Biochemist: The target is a bacterial restriction endonuclease: MIIIDIDFDIALNEARKRATTMIENGLYSRFHLSNAQRIDKALLGCLGEIAFEHYLKSKNIDYKLDETDFTIVNSDQYDFLINNKKIDIKVAKKSTSRPPTDGWTYGYPQEQNPSTKDFVIVGWIDFNRKEIGFYGWIKGVEVSKYAVVTHNTFAGYKYLTPNHEFRWGAMNKDFENLFTLIKG

The starting nanobody is: QVQLVESGGGLVQAGGSLRLSCAASGSTISNNPMGWYRQAPGKERELVAAIAAMDFTYYADSVKGRFTISRDNAKNTVYLQMNSLKPEDTAVYYCNFEAPVPPSAIDGTREYWGKGTPVTVSS

Co-folded model of the target and the binder:
């Protein structure tokens, strides 16, 4: 796993601008969520993307962004294209003082069709520590093999949409290995 | 067990002010979405004000410039300062909290509501 060396407050200010624009243009509008709930979810996604972009730049890795209109439901969307590999970035809000563990659950939305992505990266954001990290990566086709559930199987809360659910321990924590595979 | 207790409602003349409080227990409110909603008789519950991570705030157009949402993380309490009150602000005001349910990656929250505090603004 990696912790991203980034100015959190600068990244947060940029993420706020992006998230506000996305919400004004209808992101999450099909759900019965407050504006605070919508911006909070969009903020997490934007911070994850900004942090991973910062990491790629620090490693001199060339990439392209997916410019697809986010207001259209499109199962082929991704965050980054690196050497023709589609990368999807997912982040969770860290709600405890403890670090992420192999026992944590992640639910990947079925409607986003993980098998269309070469790699999925899962990380966390800790607002109290002002920390962003990436725990591991998993092939999109492997995510698609996990059972689709409507409720978190550990804590029982309802997911916003049906998810392929896996444990964070199912991911590969070696990011050097990821970029070796990407280069192919 | 998450509980939300609203207070500070009552009867006030138009042009007056009230401060609503919502004390949360059983989970920390810091950096989690919270909001104030209101419901007048015969109407649907509507968002009044919301506060998100890093205290980013949102307001319904009808209350912008008059109402302020804030929170005190040390007291685990969210506030709604309501100034320049109008008769159309008359409603029951509800506190909303999306409490985290760890471990979570997507939608890892449970939604909680207070019982409400009535506000009446007389002309």
């Amino acid at each position: 796993m990696i912790i991203i060396d980034i100015d959190f407050d600068i990244a947060l200010n940029e993420a706020r601008k992006r998230a506000t624009t996305m919400i004004e243009n209808g992101l999450y509008s099909r759900f019965h969520l407050s504006n605070a709930q919508r911006i909070d979810k969009a903020l997490l996604g934007c911070l994850g993307e900004i942090a991973f972009e910062h990491y790629l730049k620090s490693k001199n890795i060339d990439y392209k962004l997916d410019e697809t209109d986010f207001t259209i439901v499109n199962s082929d969307q991704y965050d980054f294209l690196i050497n023709n590999k589609k990368i999807d970035i997912k982040v969770a809000k860290k709600s405890t003082s403890r670090p992420p563990t192999d026992g944590w659950t992640y639910g990947y939305p079925q409607e986003q069709n993980p098998s269309t992505k070469d790699f999925v990266i899962v990380g966390w954001i800790d607002f109290n520590r002002k920390e962003i990290g990436f725990y591991g990566w998993i092939k999109g086709v492997e995510v698609s093999k996990y059972a689709v559930v409507t409720h978190n199987t550990f804590a029982g809360y309802k997911y916003l949409t049906p998810n392929h659910e896996f444990r964070w321990g199912a991911m590969n924590k070696d990011f050097e290995n990821l970029f070796t595979l990407i280069k192919g | 067990q998450v509980q939300l207790v609203e207070s500070g409602g009552g009867l006030v003349q138009a042009g007056g002010s009230l401060r609503l409080s919502c004390a949360a227990s059983g989970s920390t409110i810091s950096n989690n979405p919270m909001g104030w909603y209101r419901q007048a008789p015969g109407k649907e519950r509507e968002l009044v004000a919301a506060i998100a991570a890093m205290d980013f705030t949102y307001y319904a157009d009808s209350v912008k410039g008059r109402f302020t949402i804030s929170r005190d993380n040390a007291k685990n309490t969210v506030y709604l300062q309501m100034n320049s009150l109008k008769p159309e602000d008359t409603a029951v005001y509800y506190c909303n909290f999306e409490a985290p349910v760890p471990p979570s990656a997507i939608d890892g929250t449970r939604e909680y509501w207070g019982k409400g505090t009535p506000v009446t603004v007389s002309s």

Structural biologist: All the structures and outcomes we discuss are computed, not measured.

Biochemist: Numbering each chain sequentially, the first step changes the binder's serine 30 to arginine in CDR1 and alanine 105 to aspartate in CDR3. What happens?

Structural biologist: The serine grazes target Asn128, and the alanine target Ala92 and Tyr157. The modelled interface improves greatly, making this the working design. The pose shifts, and the aspartate hydrogen-bonds to target Asn152 and Tyr157, while the arginine stays peripheral. Those bonds may explain the gain, though neither mutation is tested alone.

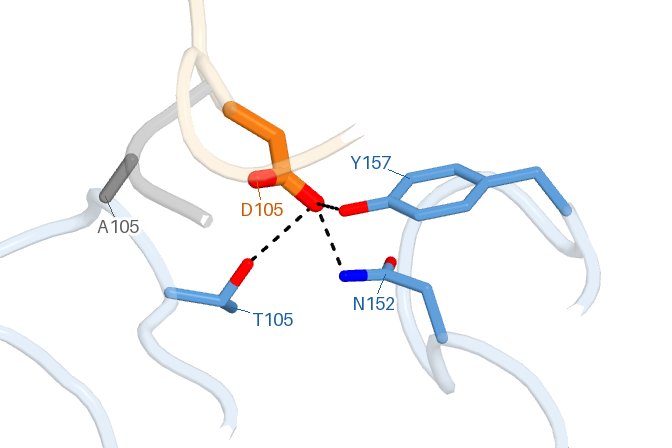
Alanine 105 to aspartate near target Asn152 and Tyr157, with the old side chain gray and overlaid on the new pose, the new one orange and target residues blue. Throughout, dashed lines are the polar contacts of just the one model drawn; some don't hold up in repeat predictions, and the text doesn't count them.

Biochemist: What about tyrosine 58 to leucine in CDR2, with aspartate 105 to phenylalanine?

Structural biologist: The tyrosine rests against target Ile23, Leu33 and Ile39, and the aspartate makes those new bonds. This scores far below the working design. Leucine keeps only Ile39, and phenylalanine meets target Trp104 but cannot hydrogen-bond, so both losses may matter.

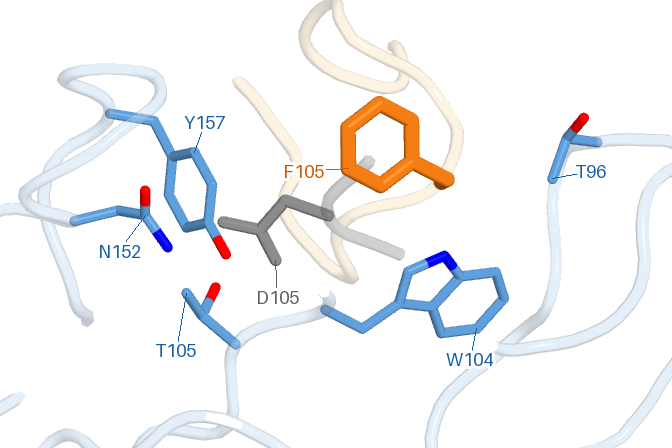
Aspartate 105 to phenylalanine, with target Trp104, Asn152 and Tyr157.

Biochemist: And methionine 54 to tyrosine, in CDR2?

Structural biologist: The methionine lies against target Leu12 and Phe127, its backbone bonding to target Arg16. The mutation is predicted to be strongly deleterious. No reliable pose emerges; perhaps a rigid ring cannot fit where the flexible chain does.

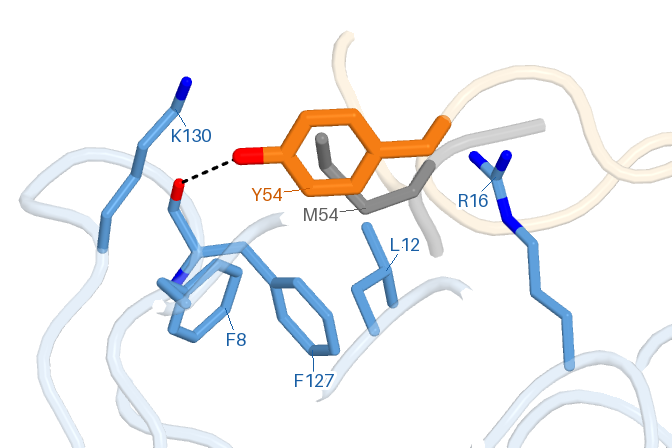
Methionine 54 to tyrosine, with target Leu12, Arg16 and Phe127.

Biochemist: Phenylalanine 56 to serine in CDR2, with aspartate 107 to glutamine in CDR3?

Structural biologist: The ring covers target Arg16, Ala19, Ile23, Ile39 and Leu43, while the aspartate skims target Ala92, Thr105, Tyr106 and Tyr157. The pair comes out far behind in the prediction. The binder cannot be placed confidently, plausibly because serine leaves that largely hydrophobic patch uncovered.

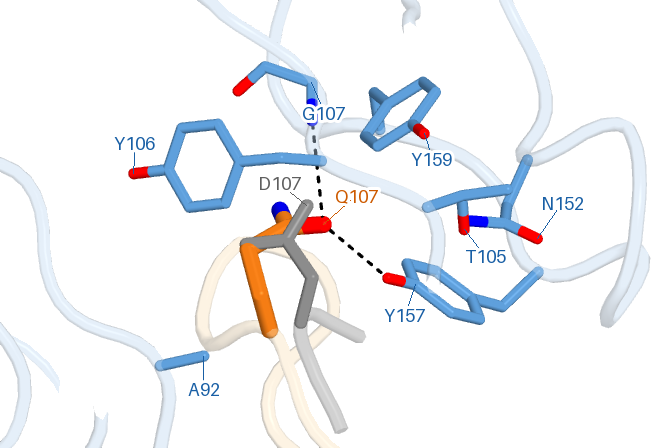
Aspartate 107 to glutamine, with target Ala92, Thr105 and Tyr157.

Biochemist: How about alanine 53 to tyrosine and phenylalanine 56 to lysine, both in CDR2?

Structural biologist: The alanine touches target Phe127 and bonds through its backbone to target Asp40; the phenylalanine covers its helical patch. The modelled interface deteriorates sharply, leaving no dependable pose. Crowding at 53 or charge at 56 could be responsible.

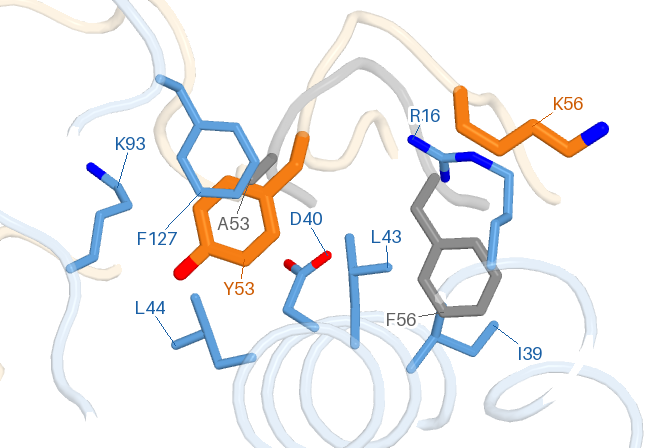
Alanine 53 to tyrosine and phenylalanine 56 to lysine, with target Ile39, Asp40 and Phe127.

Biochemist: Arginine 30 to leucine, with glycine 108 to lysine in CDR3?

Structural biologist: They only brush target Asn128 and Tyr157, respectively. Predicted affinity is much lower. Lysine now leans on Tyr157, and binder Leu47 loses target Ser34, but these small changes hardly explain the drop.

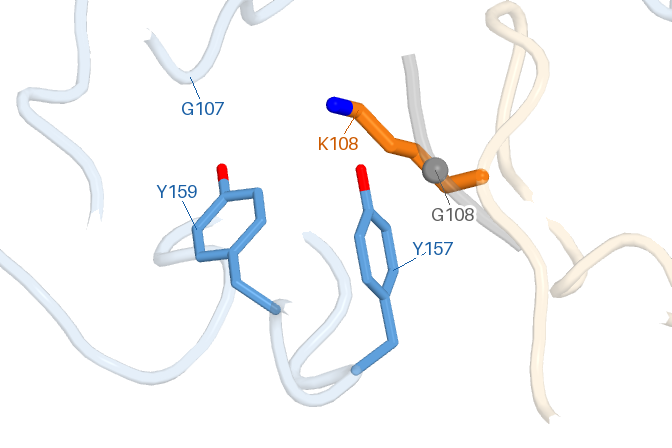
Glycine 108 to lysine, with target Tyr157 and Tyr159.

Biochemist: Alanine 52 to asparagine in CDR2, with proline 103 to glutamine in CDR3?

Structural biologist: The alanine sits against target Asp40, and the proline grazes target Thr96 and Arg98. This scores far below the working design. With no trustworthy pose, I can only suspect that a polar group fits poorly at 52.

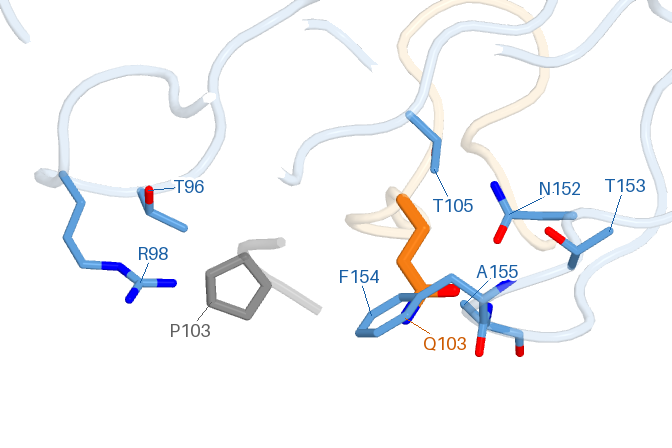
Proline 103 to glutamine, overlaid on the earlier pose, with target Thr96, Arg98 and Phe154.

Biochemist: What does proline 103 to arginine do alone?

Structural biologist: Starting from those same faint contacts, the modelled interface improves, and the mutation is kept. Arginine barely reaches target Phe154, but binder Ser104 and Asp105 gain backbone hydrogen bonds to target Ser95. Replacing proline may let the loop settle differently, although glutamine does not rescue the previous pair.

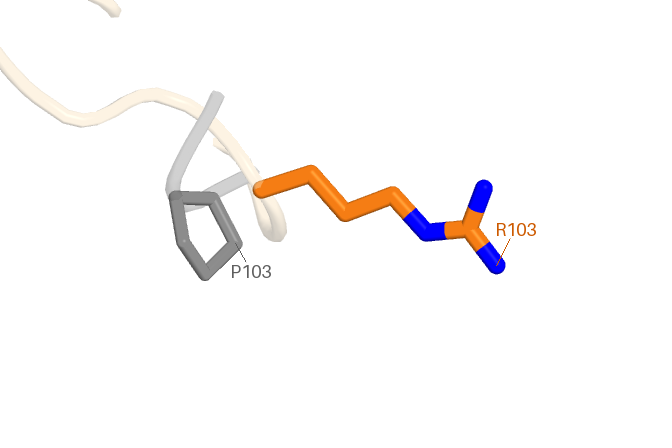
Proline 103 to arginine, with the old binder overlaid on the new pose and no target residue near enough to draw.

Biochemist: Glycine 35 to threonine in CDR1, plus glycine 108 to serine?

Structural biologist: The glycines lightly touch target Ala36 and Tyr157, respectively. The step is predicted to be strongly deleterious, and the pose becomes uncertain. Either site may need glycine's small size or backbone freedom.

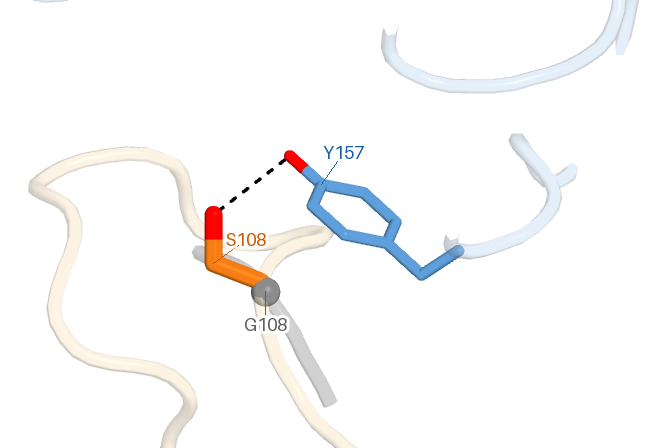
Glycine 108 to serine, with target Tyr157.

Biochemist: And methionine 34 to phenylalanine, in CDR1?

Structural biologist: The methionine scarcely meets target Ala36. The mutation is predicted to be neutral and is not kept. The ring makes equally little contact, suggesting that this side chain contributes little to the interface.

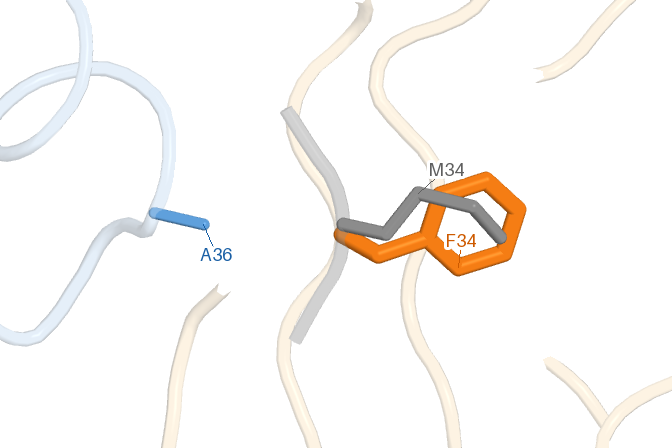
Methionine 34 to phenylalanine, with target Ala36.

Biochemist: Phenylalanine 56 to isoleucine, with glutamate 98 to tyrosine in CDR3?

Structural biologist: The ring spans its hydrophobic patch, and the glutamate lies against target Gln37. The pair comes out behind in the prediction. Tyrosine adds target Ser34, but isoleucine misses target Ala19 and Ile23, so hydrophobicity without the ring's reach may be insufficient.

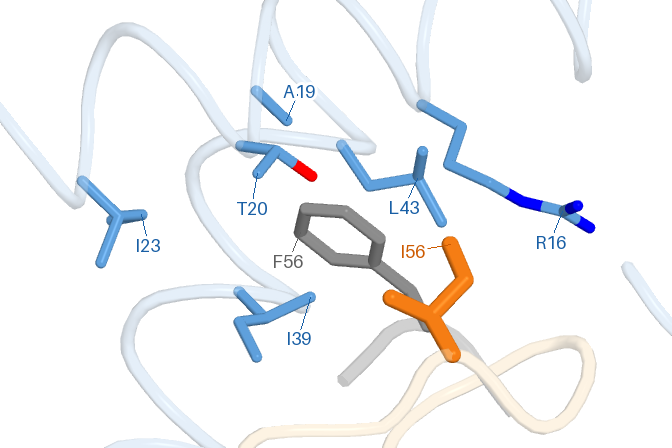
Phenylalanine 56 to isoleucine, with target Ala19, Ile23 and Ile39.

Biochemist: What about aspartate 105 to glutamine and glycine 108 to leucine?

Structural biologist: The aspartate now forms a salt bridge with target Arg98 and hydrogen bonds with target Ser95 and Trp104; the glycine skims target Tyr157. Predicted affinity is lower. Leucine reaches target Asn152 and Tyr159, but glutamine loses the salt bridge and the Trp104 bond, possibly outweighing the added packing.

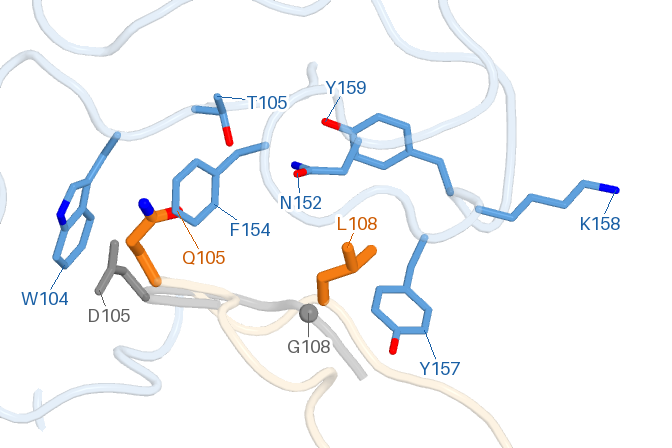
Aspartate 105 to glutamine and glycine 108 to leucine, with target Trp104, Asn152 and Tyr159.

Biochemist: Phenylalanine 56 to tyrosine, with aspartate 107 to glutamate?

Structural biologist: The ring occupies its usual patch, while the aspartate touches target Ala92 and bonds to the backbone of target Lys93. The modelled interface deteriorates severely. No pose is convincing; a buried hydroxyl or an overlong acid might be the cause.

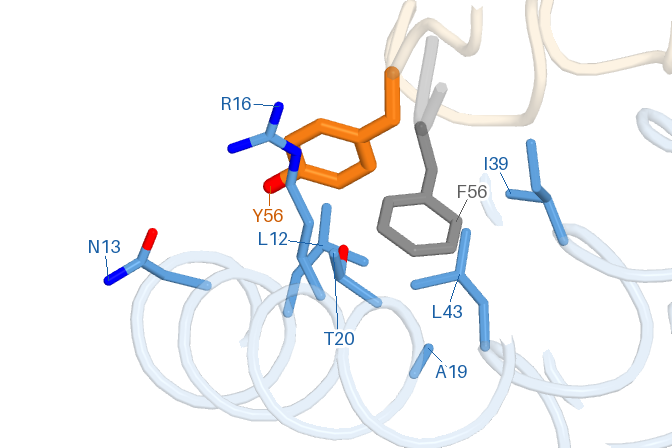
Phenylalanine 56 to tyrosine, with target Arg16, Ala19 and Leu43.

Biochemist: Valine 101 to threonine and isoleucine 106 to leucine, both in CDR3?

Structural biologist: The valine contacts target Tyr157. The isoleucine nestles among target Ala92, Lys93, Trp104 and Trp168, its backbone bonding to Tyr157. This scores below the working design. Threonine keeps its contact, while leucine loses Lys93 and bonds to target Ser95 instead. Shape at 106 or polarity at 101 may matter.

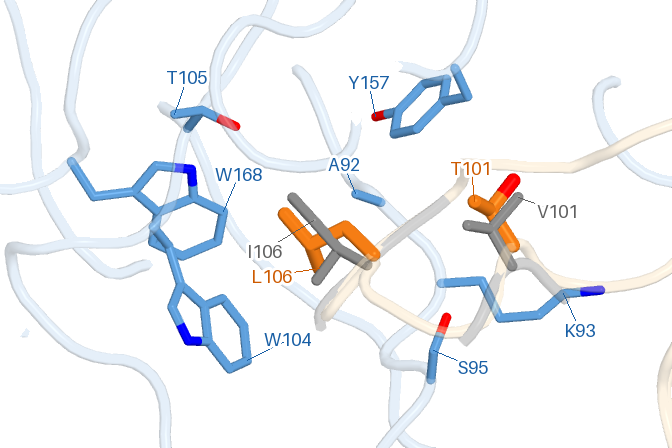
Isoleucine 106 to leucine and valine 101 to threonine, with target Lys93, Trp104, Tyr157 and Trp168.

Biochemist: In the same loop, serine 104 to lysine and aspartate 105 to asparagine?

Structural biologist: Both bond to target Ser95, and the aspartate pairs with target Arg98. The step is predicted to be deleterious. Lysine sits near Arg98 and asparagine retains only glancing contacts, suggesting that repulsion replaces attraction.

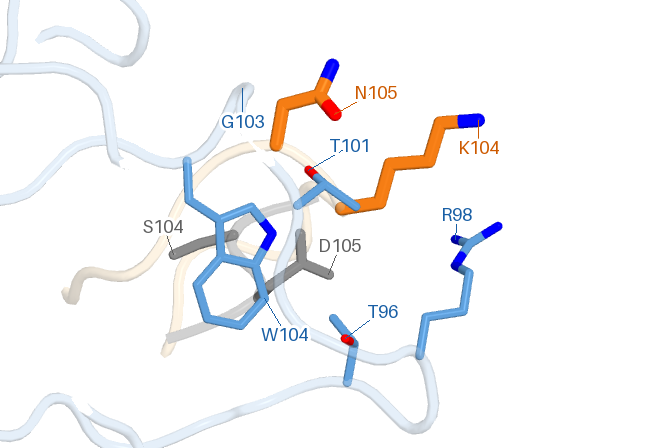
Serine 104 to lysine and aspartate 105 to asparagine, with the old binder overlaid on the new pose, near target Arg98 and Trp104.

Biochemist: Alanine 52 to valine, with glutamate 98 to tyrosine?

Structural biologist: They rest against target Asp40 and Gln37, respectively. Predicted affinity is higher, and both mutations join the working design. Valine adds target Ile39 and tyrosine adds target Ala36, probably covering that helix more fully, though their contributions cannot be separated.

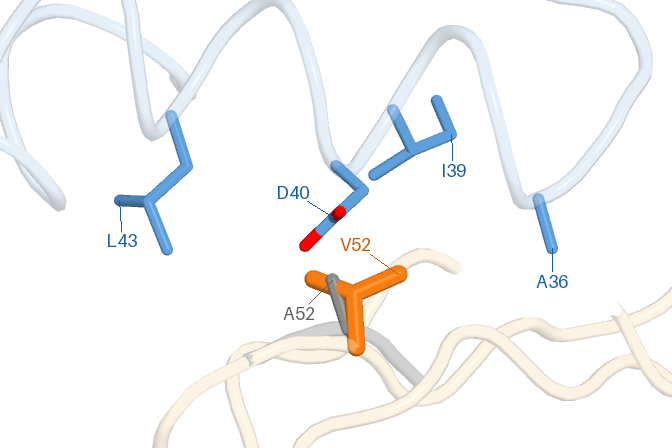
Alanine 52 to valine, with target Ala36, Ile39 and Asp40.

Biochemist: Asparagine 32 to glycine in CDR1, with tyrosine 58 to phenylalanine?

Structural biologist: The asparagine grazes target Lys93, and the tyrosine contacts target Ile23 and Ile39. The modelled interface deteriorates. Glycine has no steady contact, and phenylalanine adds target Thr20. However, binder Met54 loses its bond to target Arg16, and binder Phe56 loses target Ala19 and Ile23, hinting that CDR2 sits less well.

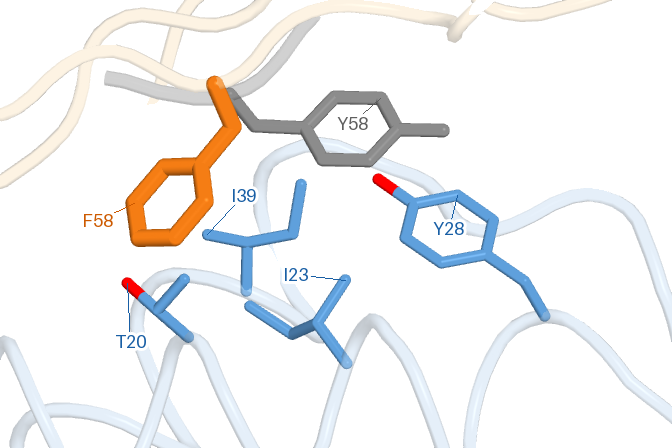
Tyrosine 58 to phenylalanine, with target Thr20, Ile23 and Ile39.

Biochemist: Valine 52 to isoleucine, with aspartate 107 to serine?

Structural biologist: The valine touches target Ile39 and Asp40, and the aspartate engages target Ala92 and Lys93. This comes out behind in the prediction. Serine keeps the Lys93 bonds but loses Ala92. Isoleucine gains target Leu43, yet binder Met54 and Phe56 suffer the same losses as in the previous step, perhaps through crowding.

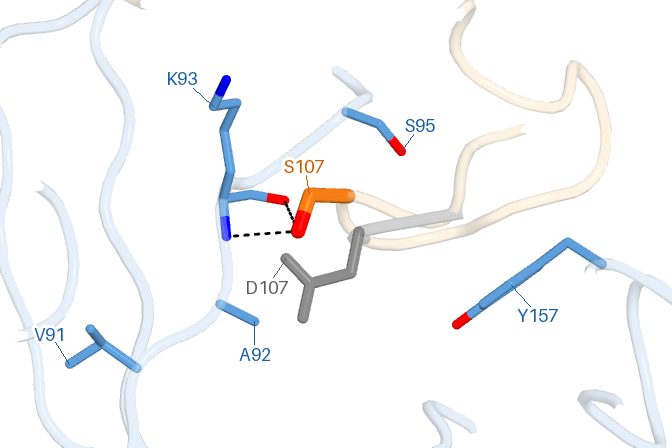
Aspartate 107 to serine, with target Ala92 and Lys93.

Biochemist: Which design is best overall?

Structural biologist: The one combining serine 30 to arginine, alanine 52 to valine, glutamate 98 to tyrosine, proline 103 to arginine and alanine 105 to aspartate. It scores far above the start, with a confidently predicted interface.

Its sequence is: QVQLVESGGGLVQAGGSLRLSCAASGSTIRNNPMGWYRQAPGKERELVAAIVAMDFTYYADSVKGRFTISRDNAKNTVYLQMNSLKPEDTAVYYCNFYAPVPRSDIDGTREYWGKGTPVTVSS

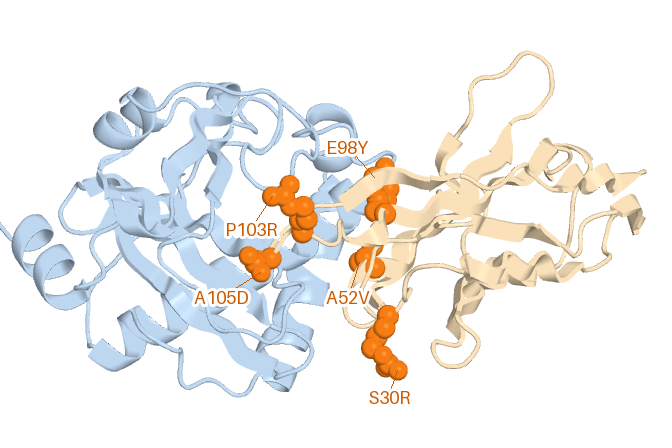
The final complex, with the target pale blue, the binder pale orange and the mutated side chains as orange spheres.

Biochemist: So what does this target want from a binder?

Structural biologist: The predictions favor two contact regions, though paired mutations leave many individual preferences tentative. Against the target's helices, they favor closely fitted, largely hydrophobic binder residues: valine at 52, a small alanine at 53, flexible methionine at 54, phenylalanine at 56, and tyrosines at 58 and 98.

Along target Ala92 to Arg98, they favor a CDR3 that makes backbone hydrogen bonds, with arginine rather than proline at 103. Binder Asp105 supplies a negative charge for target Arg98, binder Ile106 fits against target Trp104 and Trp168, and binder Asp107 bonds to the backbone of target Lys93.

They disfavor large rings at binder positions 53 and 54, replacing the phenylalanine at 56, positive charge at 104, losing the acid at 105, and side chains in place of glycines 35 and 108. Even conservative swaps that add contacts can score lower when neighbors lose theirs.